The target is a DUF488 domain-containing protein from Dictyobacteraceae.

Target sequence: MQQPGKVYALGYANPMIDQKLHEAMTDPRCLLIDIRYRPISRWRPEWRKSTLQATWGTRYIHMQPLGNINYHTPELPIQLADPTECIKELAQLLQSGTSLVLLCACKNYDTCHRRTVVNLLNKAVPNLEVIQ

Starting binder sequence: DSFREEFDRQMGEIHRDAEEELEEMGSPRSRERALERYERARELFLEAARKGGSEEEFREIIEKFKAAAEEIFPN

Predicted complex (target, then binder):
């Protein structure tokens, strides 16, 4: 009986991010899924798409359709750009035993769009293990 | 000294960048709230710098301020 992969829901504003990311990525099958609408970082260049691609190669994937289009307007509801096909792809990876890091900037899981993404994955993959 | 001068230079760069981020906020309410959070963070880290004196202490303050700014202006 094959177990689904795990989801690590991480934000790089978390002071423990370096440790948590490296622990998750110790599994060579784990993929780094960047769910930011804009995969940039003005003050922390190590979190820019170009730097993450250089570090992780093909294990890094930016999925802009999972980004929050209201990132500049926090009083508006979280709204993912166009999540359906990305969620299907990620659910298939999880069901095959591939683990995922969902990466965004925010420290707080409960107020971040990464919770919205996790909720969609939970509907598609029963009994998903989610680690923060 | 030279550590203080470099700290002031980096704080100035972060400040100018934050002004650009504030102008890109999606509404006047979002901008006002981000400004309040940013000014509070800036005051906190400038106060910490008045107590610090070593190169390592100034570098740590800068990195913490960058992390706070990234949290205020998410993407």
């Amino acid at each position: 009986m094959q177990q689904p992969g795990k989801v690590y829901a991480l934000g790089y504003a978390n002071p423990m991010i370096d440790q948590k990311l490296h622990e998750a990525m110790t599994d060579p099958r784990c993929l780094l899924i960047d769910i930011r609408y804009r995969p940039i970082s003005r003050w922390r260049p190590e979190w820019r798409k170009s730097t993450l691609q250089a570090t992780w190669g093909t294990r890094y994937i930016h999925m802009q359709p999972l980004g929050n289009i209201n990132y500049h307007t926090p009083e508006l509801p979280i709204q993912l750009a166009d999540p359906t096909e990305c969620i299907k792809e990620l659910a298939q990876l999880l069901q095959s035993g591939t683990s995922l890091v969902l990466l965004c900037a925010c420290k707080n899981y409960d107020t971040c769009h990464r919770r919205t993404v996790v909720n969609l994955l939970n509907k598609a993959v029963p009994n998903l293990e989610v680690i923060q | 000294d030279s550590f203080r001068e470099e700290f002031d230079r980096q704080m100035g760069e972060i400040h100018r960048d934050a002004e650009e981020e504030l102008e890109e906020m999606g509404s006047p309410r979002s901008r006002e709230r981000a400004l309040e959070r940013y000014e509070r963070a800036r005051e906190l880290f400038l106060e910490a710098a008045r107590k610090g004196g070593s190169e390592e202490e100034f570098r740590e303050i800068i990195e913490k301020f960058k992390a706070a700014a990234e949290e205020i202006f998410p993407n």

Every structure and effect described here comes from computational prediction, and none has been measured.

## Candidate 1: R29E

The starting minibinder is the current lead. Its R29, in helix 2, only grazes target E75. According to the prediction, the R29E variant binds about as well as the lead. The new glutamate rests against E75, bringing like charges together at no apparent cost, so this position seems to contribute little. The change is not kept.

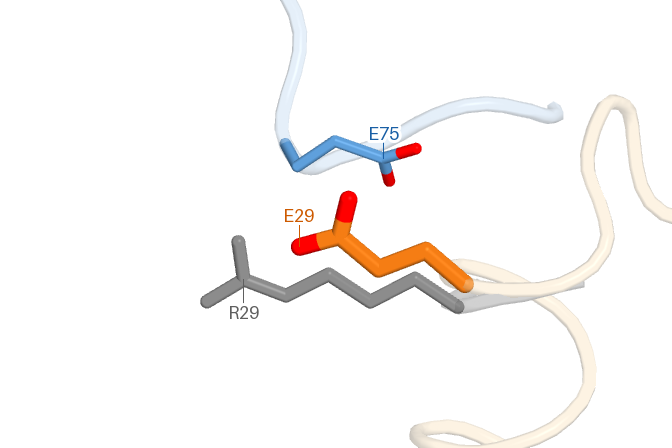
Close-up of R29E beside target E75, with the old side chain in gray, the new one in orange and target residues in blue. Dashes in these pictures mark polar contacts in a single prediction; only those that persist from model to model count as bonds in the text.

## Candidate 2: S30E+E71K

Binder S30, in helix 2, hydrogen-bonds to target E75, while binder E71, in helix 3, hydrogen-bonds to the backbone of target K107. In short, the predicted binding is far worse. The model cannot place this variant reliably, and it is dropped. Each change could put like charges together, near E75 or K107, but their effects cannot be separated.

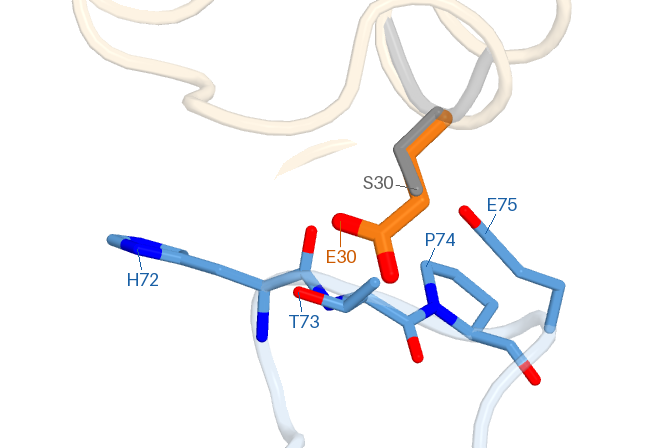
S30E near target H72, T73, P74 and E75, with the variant overlaid on the lead's pose.

## Candidate 3: I14Y

Binder I14, in helix 1, lies against target W43. With I14Y built in, the target is expected to find a much looser partner. No dependable binding geometry emerges, and isoleucine stays. Tyrosine is longer and carries a polar hydroxyl, so it may not fit the space beside the tryptophan ring.

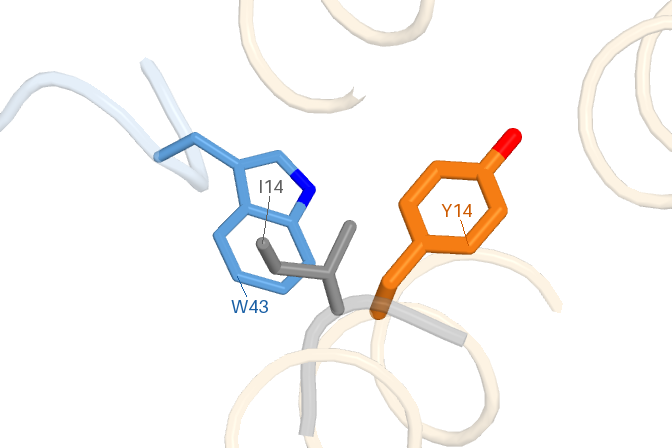
I14Y next to target W43.

## Candidate 4: D17T

Binder D17, in helix 1, touches target R42 and W43, forming a salt bridge with the first and a hydrogen bond with the second. The prediction has D17T binding worse than the current lead, so it is set aside. Its placement is uncertain, but threonine removes the negative charge near R42 and adds a branched side chain that helices tend to disfavor.

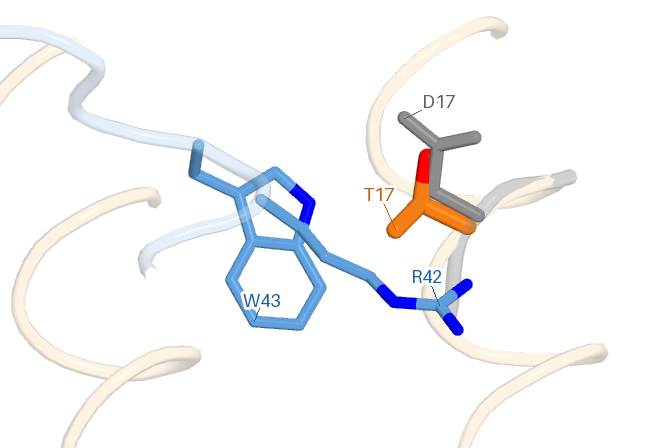
D17T with target R42 and W43.

## Candidate 5: E20N

One turn along helix 1, binder E20 also forms a salt bridge with target R42. In a word, the modelled effect of E20N is unfavorable. The complex is too uncertain to show new contacts, though a shorter, neutral asparagine cannot supply the same charge pairing. The lead keeps its glutamate.

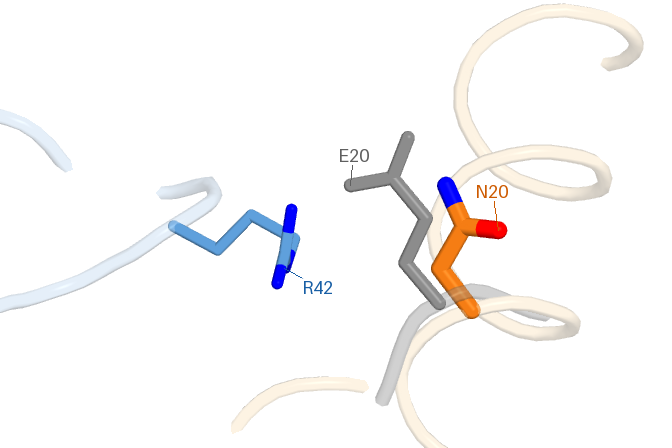
E20N near target R42.

## Candidate 6: F73H

Binder F73, in the loop after helix 3, is another neighbor of target W43. Putting F73H into the binder is predicted to make it a far weaker partner. The variant has no well-defined position on the target and is discarded. Histidine keeps a ring, but a smaller and more polar one, which probably covers tryptophan less effectively.

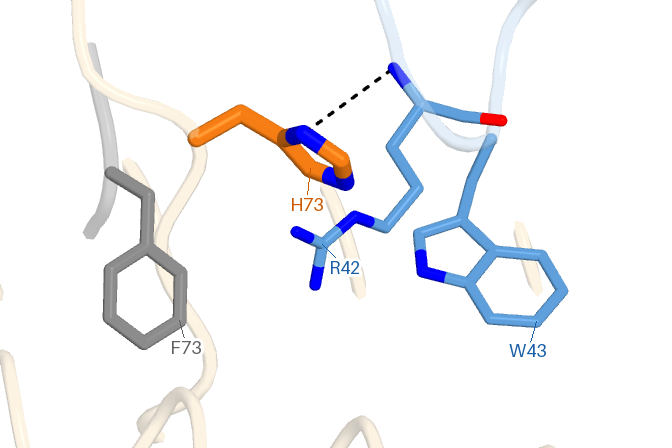
F73H alongside target R42 and W43.

## Candidate 7: E21D

Binder E21, in helix 1, leans on target R42 and W43 and makes a salt bridge with R42. According to the model, E21D binds worse than the current lead, which stays in place. The resulting arrangement is unclear. Because aspartate preserves the charge, the likely loss is in reach and in the carbon surface that glutamate lays against the target.

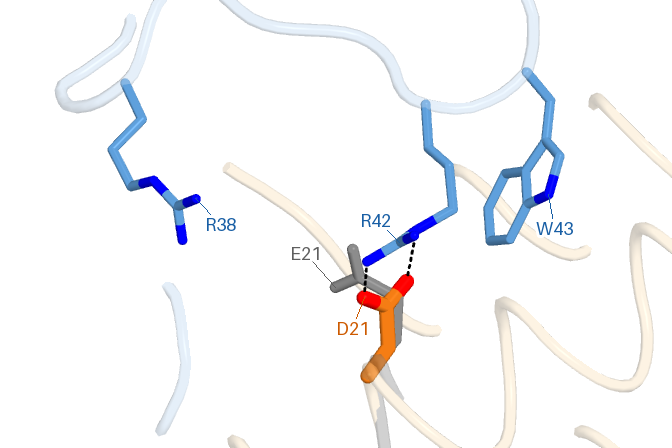
E21D among target R38, R42 and W43.

## Candidate 8: E24L+S27Y

Binder E24, in helix 1, forms a salt bridge with target R38, and binder S27, in the following loop, hydrogen-bonds to target E75. The computed verdict on E24L+S27Y is much worse binding. No trustworthy complex is obtained, and neither change is kept. Leucine gives up a charge pair and tyrosine puts a large ring in a serine's place, so either could be responsible.

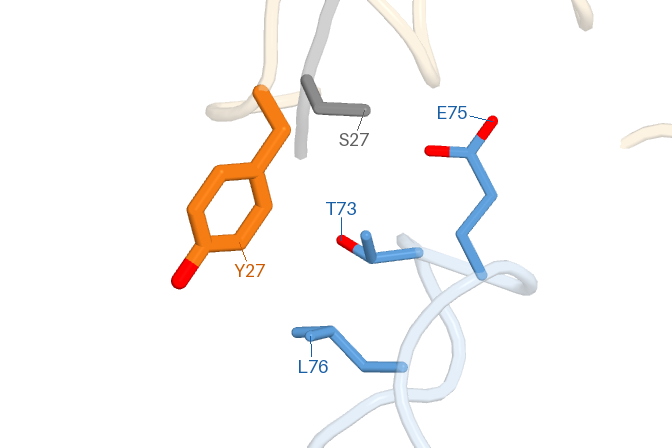
S27Y near target T73, E75 and L76.

## Candidate 9: E21N+A69V

Binder E21 pairs with target R42 and touches W43, which binder A69 also contacts from helix 3. With both changes, the target is predicted to meet a far looser partner. The variant cannot be positioned with confidence and is dropped. Asparagine is short, like the aspartate tried at 21, and also lacks the charge. That may suffice to explain the result, leaving valine's role unknown.

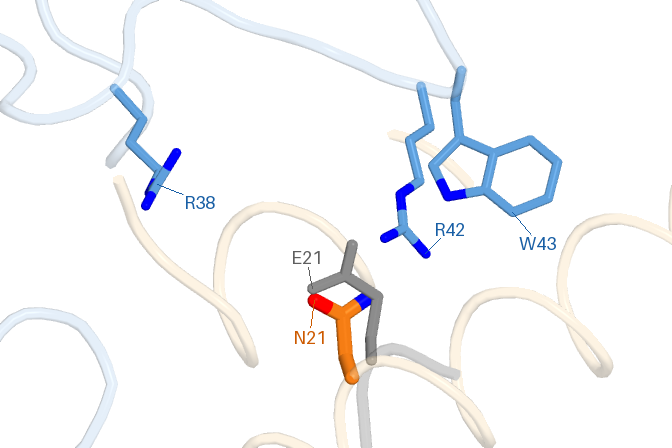
E21N with target R38, R42 and W43.

## Candidate 10: S30N

Here binder S30, the hydrogen-bond partner of target E75, is changed alone. The prediction puts S30N far below the current lead in binding, with no settled geometry, and serine stays. Asparagine can also donate hydrogen bonds, so the site may depend on serine's small size or exact hydroxyl position. That would also fit the earlier candidate containing S30E.

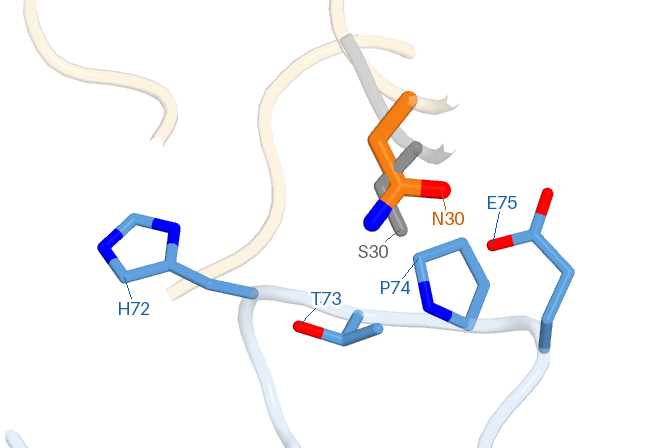
S30N beside target H72, T73, P74 and E75.

## Candidate 11: E24A+F73L

Binder E24 provides a salt bridge to target R38, and binder F73 sits against target W43. Summed up, the predicted binding of E24A+F73L is far poorer. How the variant would sit is unresolved, and it goes no further. It removes both an acid and an aromatic ring, and either loss could matter.

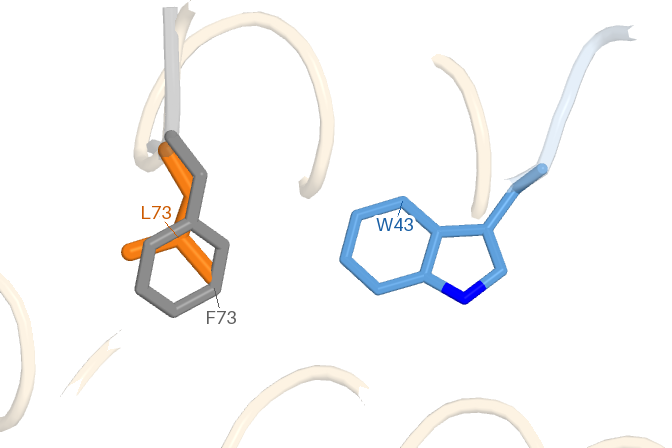
F73L next to target W43.

## Candidate 12: D17E

Binder D17 still has its salt bridge to target R42 and its hydrogen bond to W43. With D17E engineered in, the target is expected to find a tighter partner, and this becomes the current lead. Glutamate touches both residues and keeps the hydrogen bond, but the salt bridge disappears. The contacts therefore do not explain the gain, although glutamate's greater preference for helices may help.

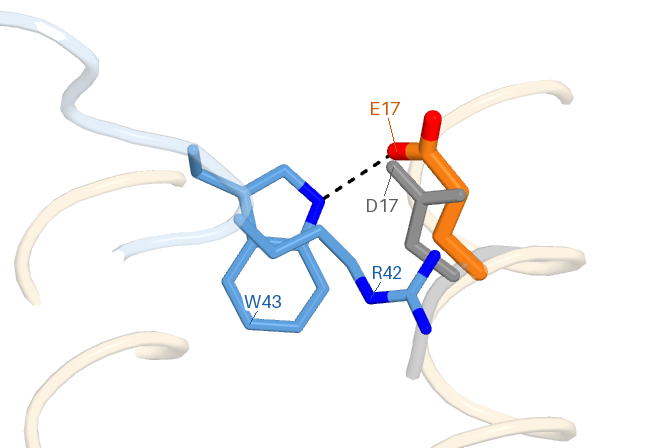
D17E with target R42 and W43.

## Candidate 13: I14R+N75Y

Binder I14 touches target W43, while the binder's last residue, N75, hydrogen-bonds to target Y12 and the backbone of I40. According to the prediction, I14R+N75Y binds far worse than the current lead. It yields no reliable arrangement and is abandoned. Arginine brings positive charge toward an arginine-rich loop, and tyrosine removes a compact hydrogen-bonding amide. Either is a plausible cause.

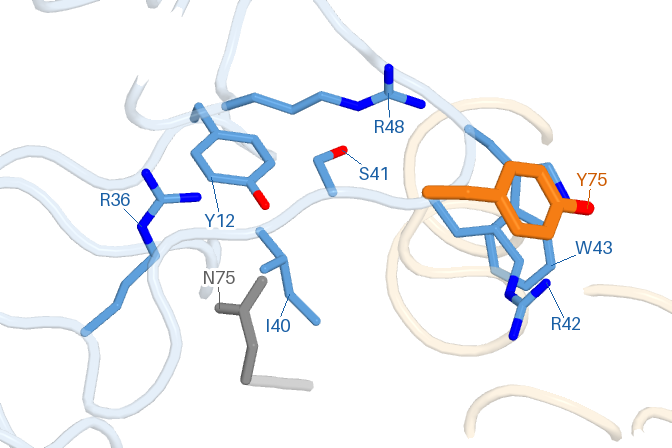
N75Y near target Y12, R36, I40 and S41, with the variant overlaid on the lead's pose.

## Candidate 14: A69L

Binder A69 offers only a methyl group to target W43. In a word, the predicted effect of A69L is neutral, so it is not adopted. Leucine also touches W43. Nearby, binder E70 gains contact with target Y12 but loses some with S41 and the R42 backbone, and binder E71 regains its bond to the target K107 backbone. There seems to be room at 69, though extra bulk brings no net benefit here.

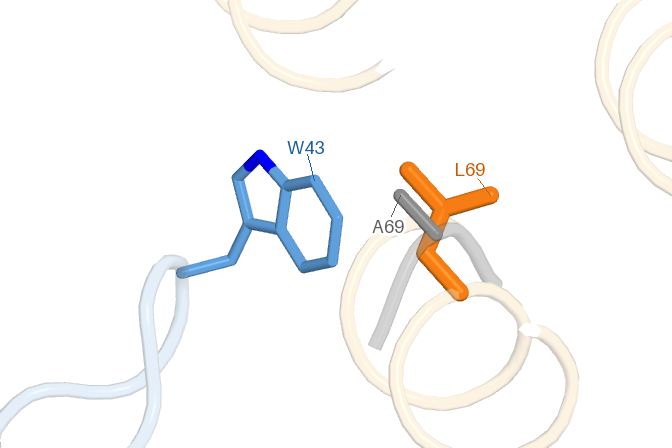
A69L against target W43.

## Candidate 15: A67F+E70D

In helix 3, binder A67 just brushes target R44. Binder E70 hydrogen-bonds to target Y12, S41 and the backbone of R42 and W43, and also touches R44. These changes are modelled to give the target a tighter partner, and both enter the current lead.

F67 spreads over target A13, N14, P15 and R44. D70 touches target Y12 and A13, hydrogen-bonds to W43 and forms a salt bridge with R44. Binder E17 and E24 also gain salt bridges to target R42, while E17 loses its bond to W43. The ring probably covers surface that alanine could not reach, and the shorter acid may suit R44, but neither change is tested alone.

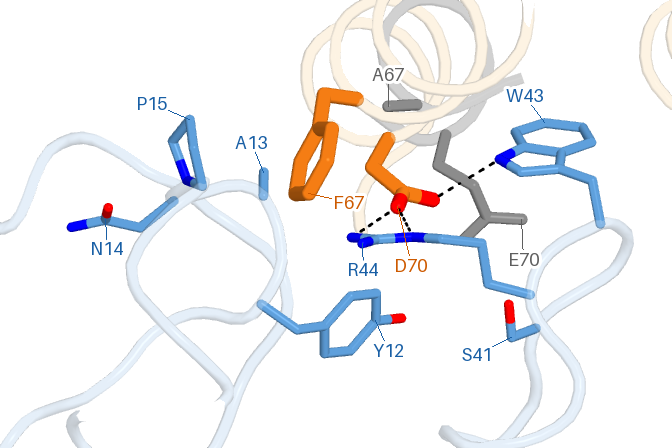
E70D and A67F with target Y12, A13, N14, P15, S41, W43 and R44.

## Candidate 16: E17D+A69M

Binder E17 now contacts target R42 and W43, with a salt bridge to R42, and binder A69 touches W43. The prediction has E17D+A69M binding better than the current lead, which it replaces.

D17 touches both target residues without the salt bridge, M69 lies against W43, and binder E63 gains a salt bridge to target R44. Flexible methionine may adapt well to the tryptophan ring. It cannot be credited on its own, however, because the preference between the two acids at 17 may have shifted with the changes in helix 3.

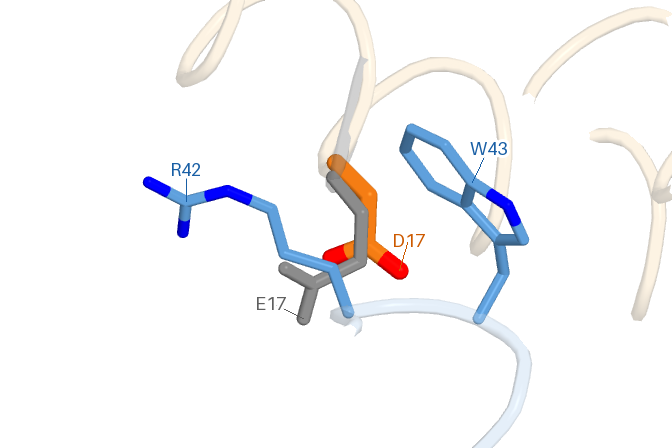
E17D beside target R42 and W43.

## Candidate 17: E24Q+D70E

Binder E24 forms salt bridges with target R38 and R42. Binder D70 pairs with target R44, hydrogen-bonds to W43 and touches Y12 and A13. Put briefly, the computed binding of E24Q+D70E is far worse, and the lead is unchanged.

Q24 makes only glancing contact with target R42 and H72. E70 touches target Y12 and W43 and hydrogen-bonds to S41, but no longer pairs with R44, and neither does binder E63. Although binder D17 regains its salt bridge to target R42, the lost charge pairs probably outweigh it. The two changes cannot be judged separately.

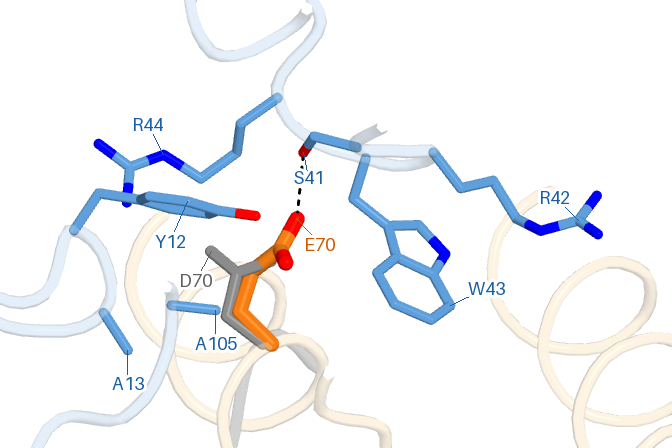
D70E among target Y12, A13, S41, R42, W43 and R44.

## Candidate 18: E71D

Binder E71 touches target A13 and K107 and hydrogen-bonds to the K107 backbone. With E71D in place, the target is predicted to find a tighter partner, and the change is kept.

Aspartate retains the A13 contact and the backbone bond. Binder I14 returns to target W43 and binder D70 gains a hydrogen bond to target S41, while binder D17 leaves target R42 and binder E63 loses its salt bridge. A shorter side chain may let helix 3 settle more comfortably, but these mixed shifts give no clear explanation.

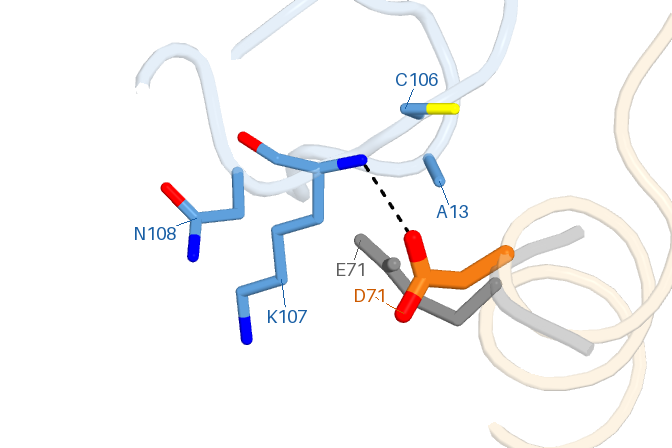
E71D near target A13, C106, K107 and N108.

## What the predictions favor

Candidate 18 is the best design overall and is predicted to bind far better than the start, with a confidently modelled interface. It carries A67F+A69M+E70D+E71D, and position 17 is back to aspartate.

Final binder sequence: DSFREEFDRQMGEIHRDAEEELEEMGSPRSRERALERYERARELFLEAARKGGSEEEFREIIEKFKFAMDDIFPN

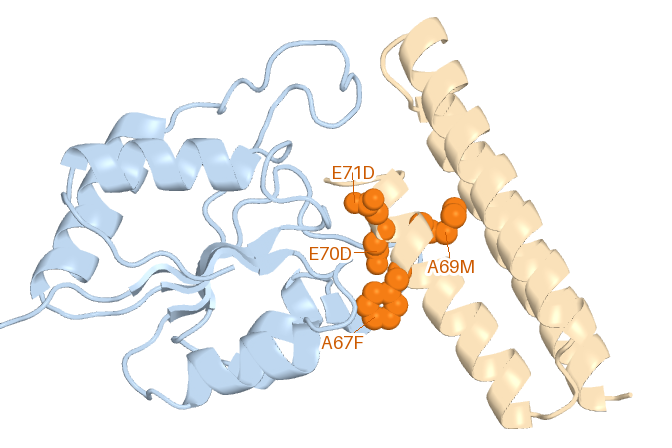
The whole final complex, with the target in pale blue, the binder in pale orange and side chains that differ from the start as orange spheres.

The predictions favor a binder that surrounds target W43 with nonpolar surface and meets the neighboring arginines with acids. Binder I14, M69 and F73 supply much of that surface, while F67 covers the target's A13 to P15 stretch. Toward target R38 and R42, the favored pattern is glutamate at binder positions 20, 21 and 24, with either acid at 17. On helix 3, the best design uses short aspartates, with D70 pairing with target R44 and D71 bonding to the target K107 backbone.

Small polar groups hold the edges: binder S27 and S30 bond to target E75, binder G26 to the backbone of target H72, and binder N75 to target Y37, R38 and I40. The evidence at 24, 27, 67, 70 and 75 comes only from paired changes, so those preferences are less certain. The predictions argue against neutralizing the helix 1 acids, shortening E21, enlarging S30, or placing more polar side chains at binder positions 14 and 73.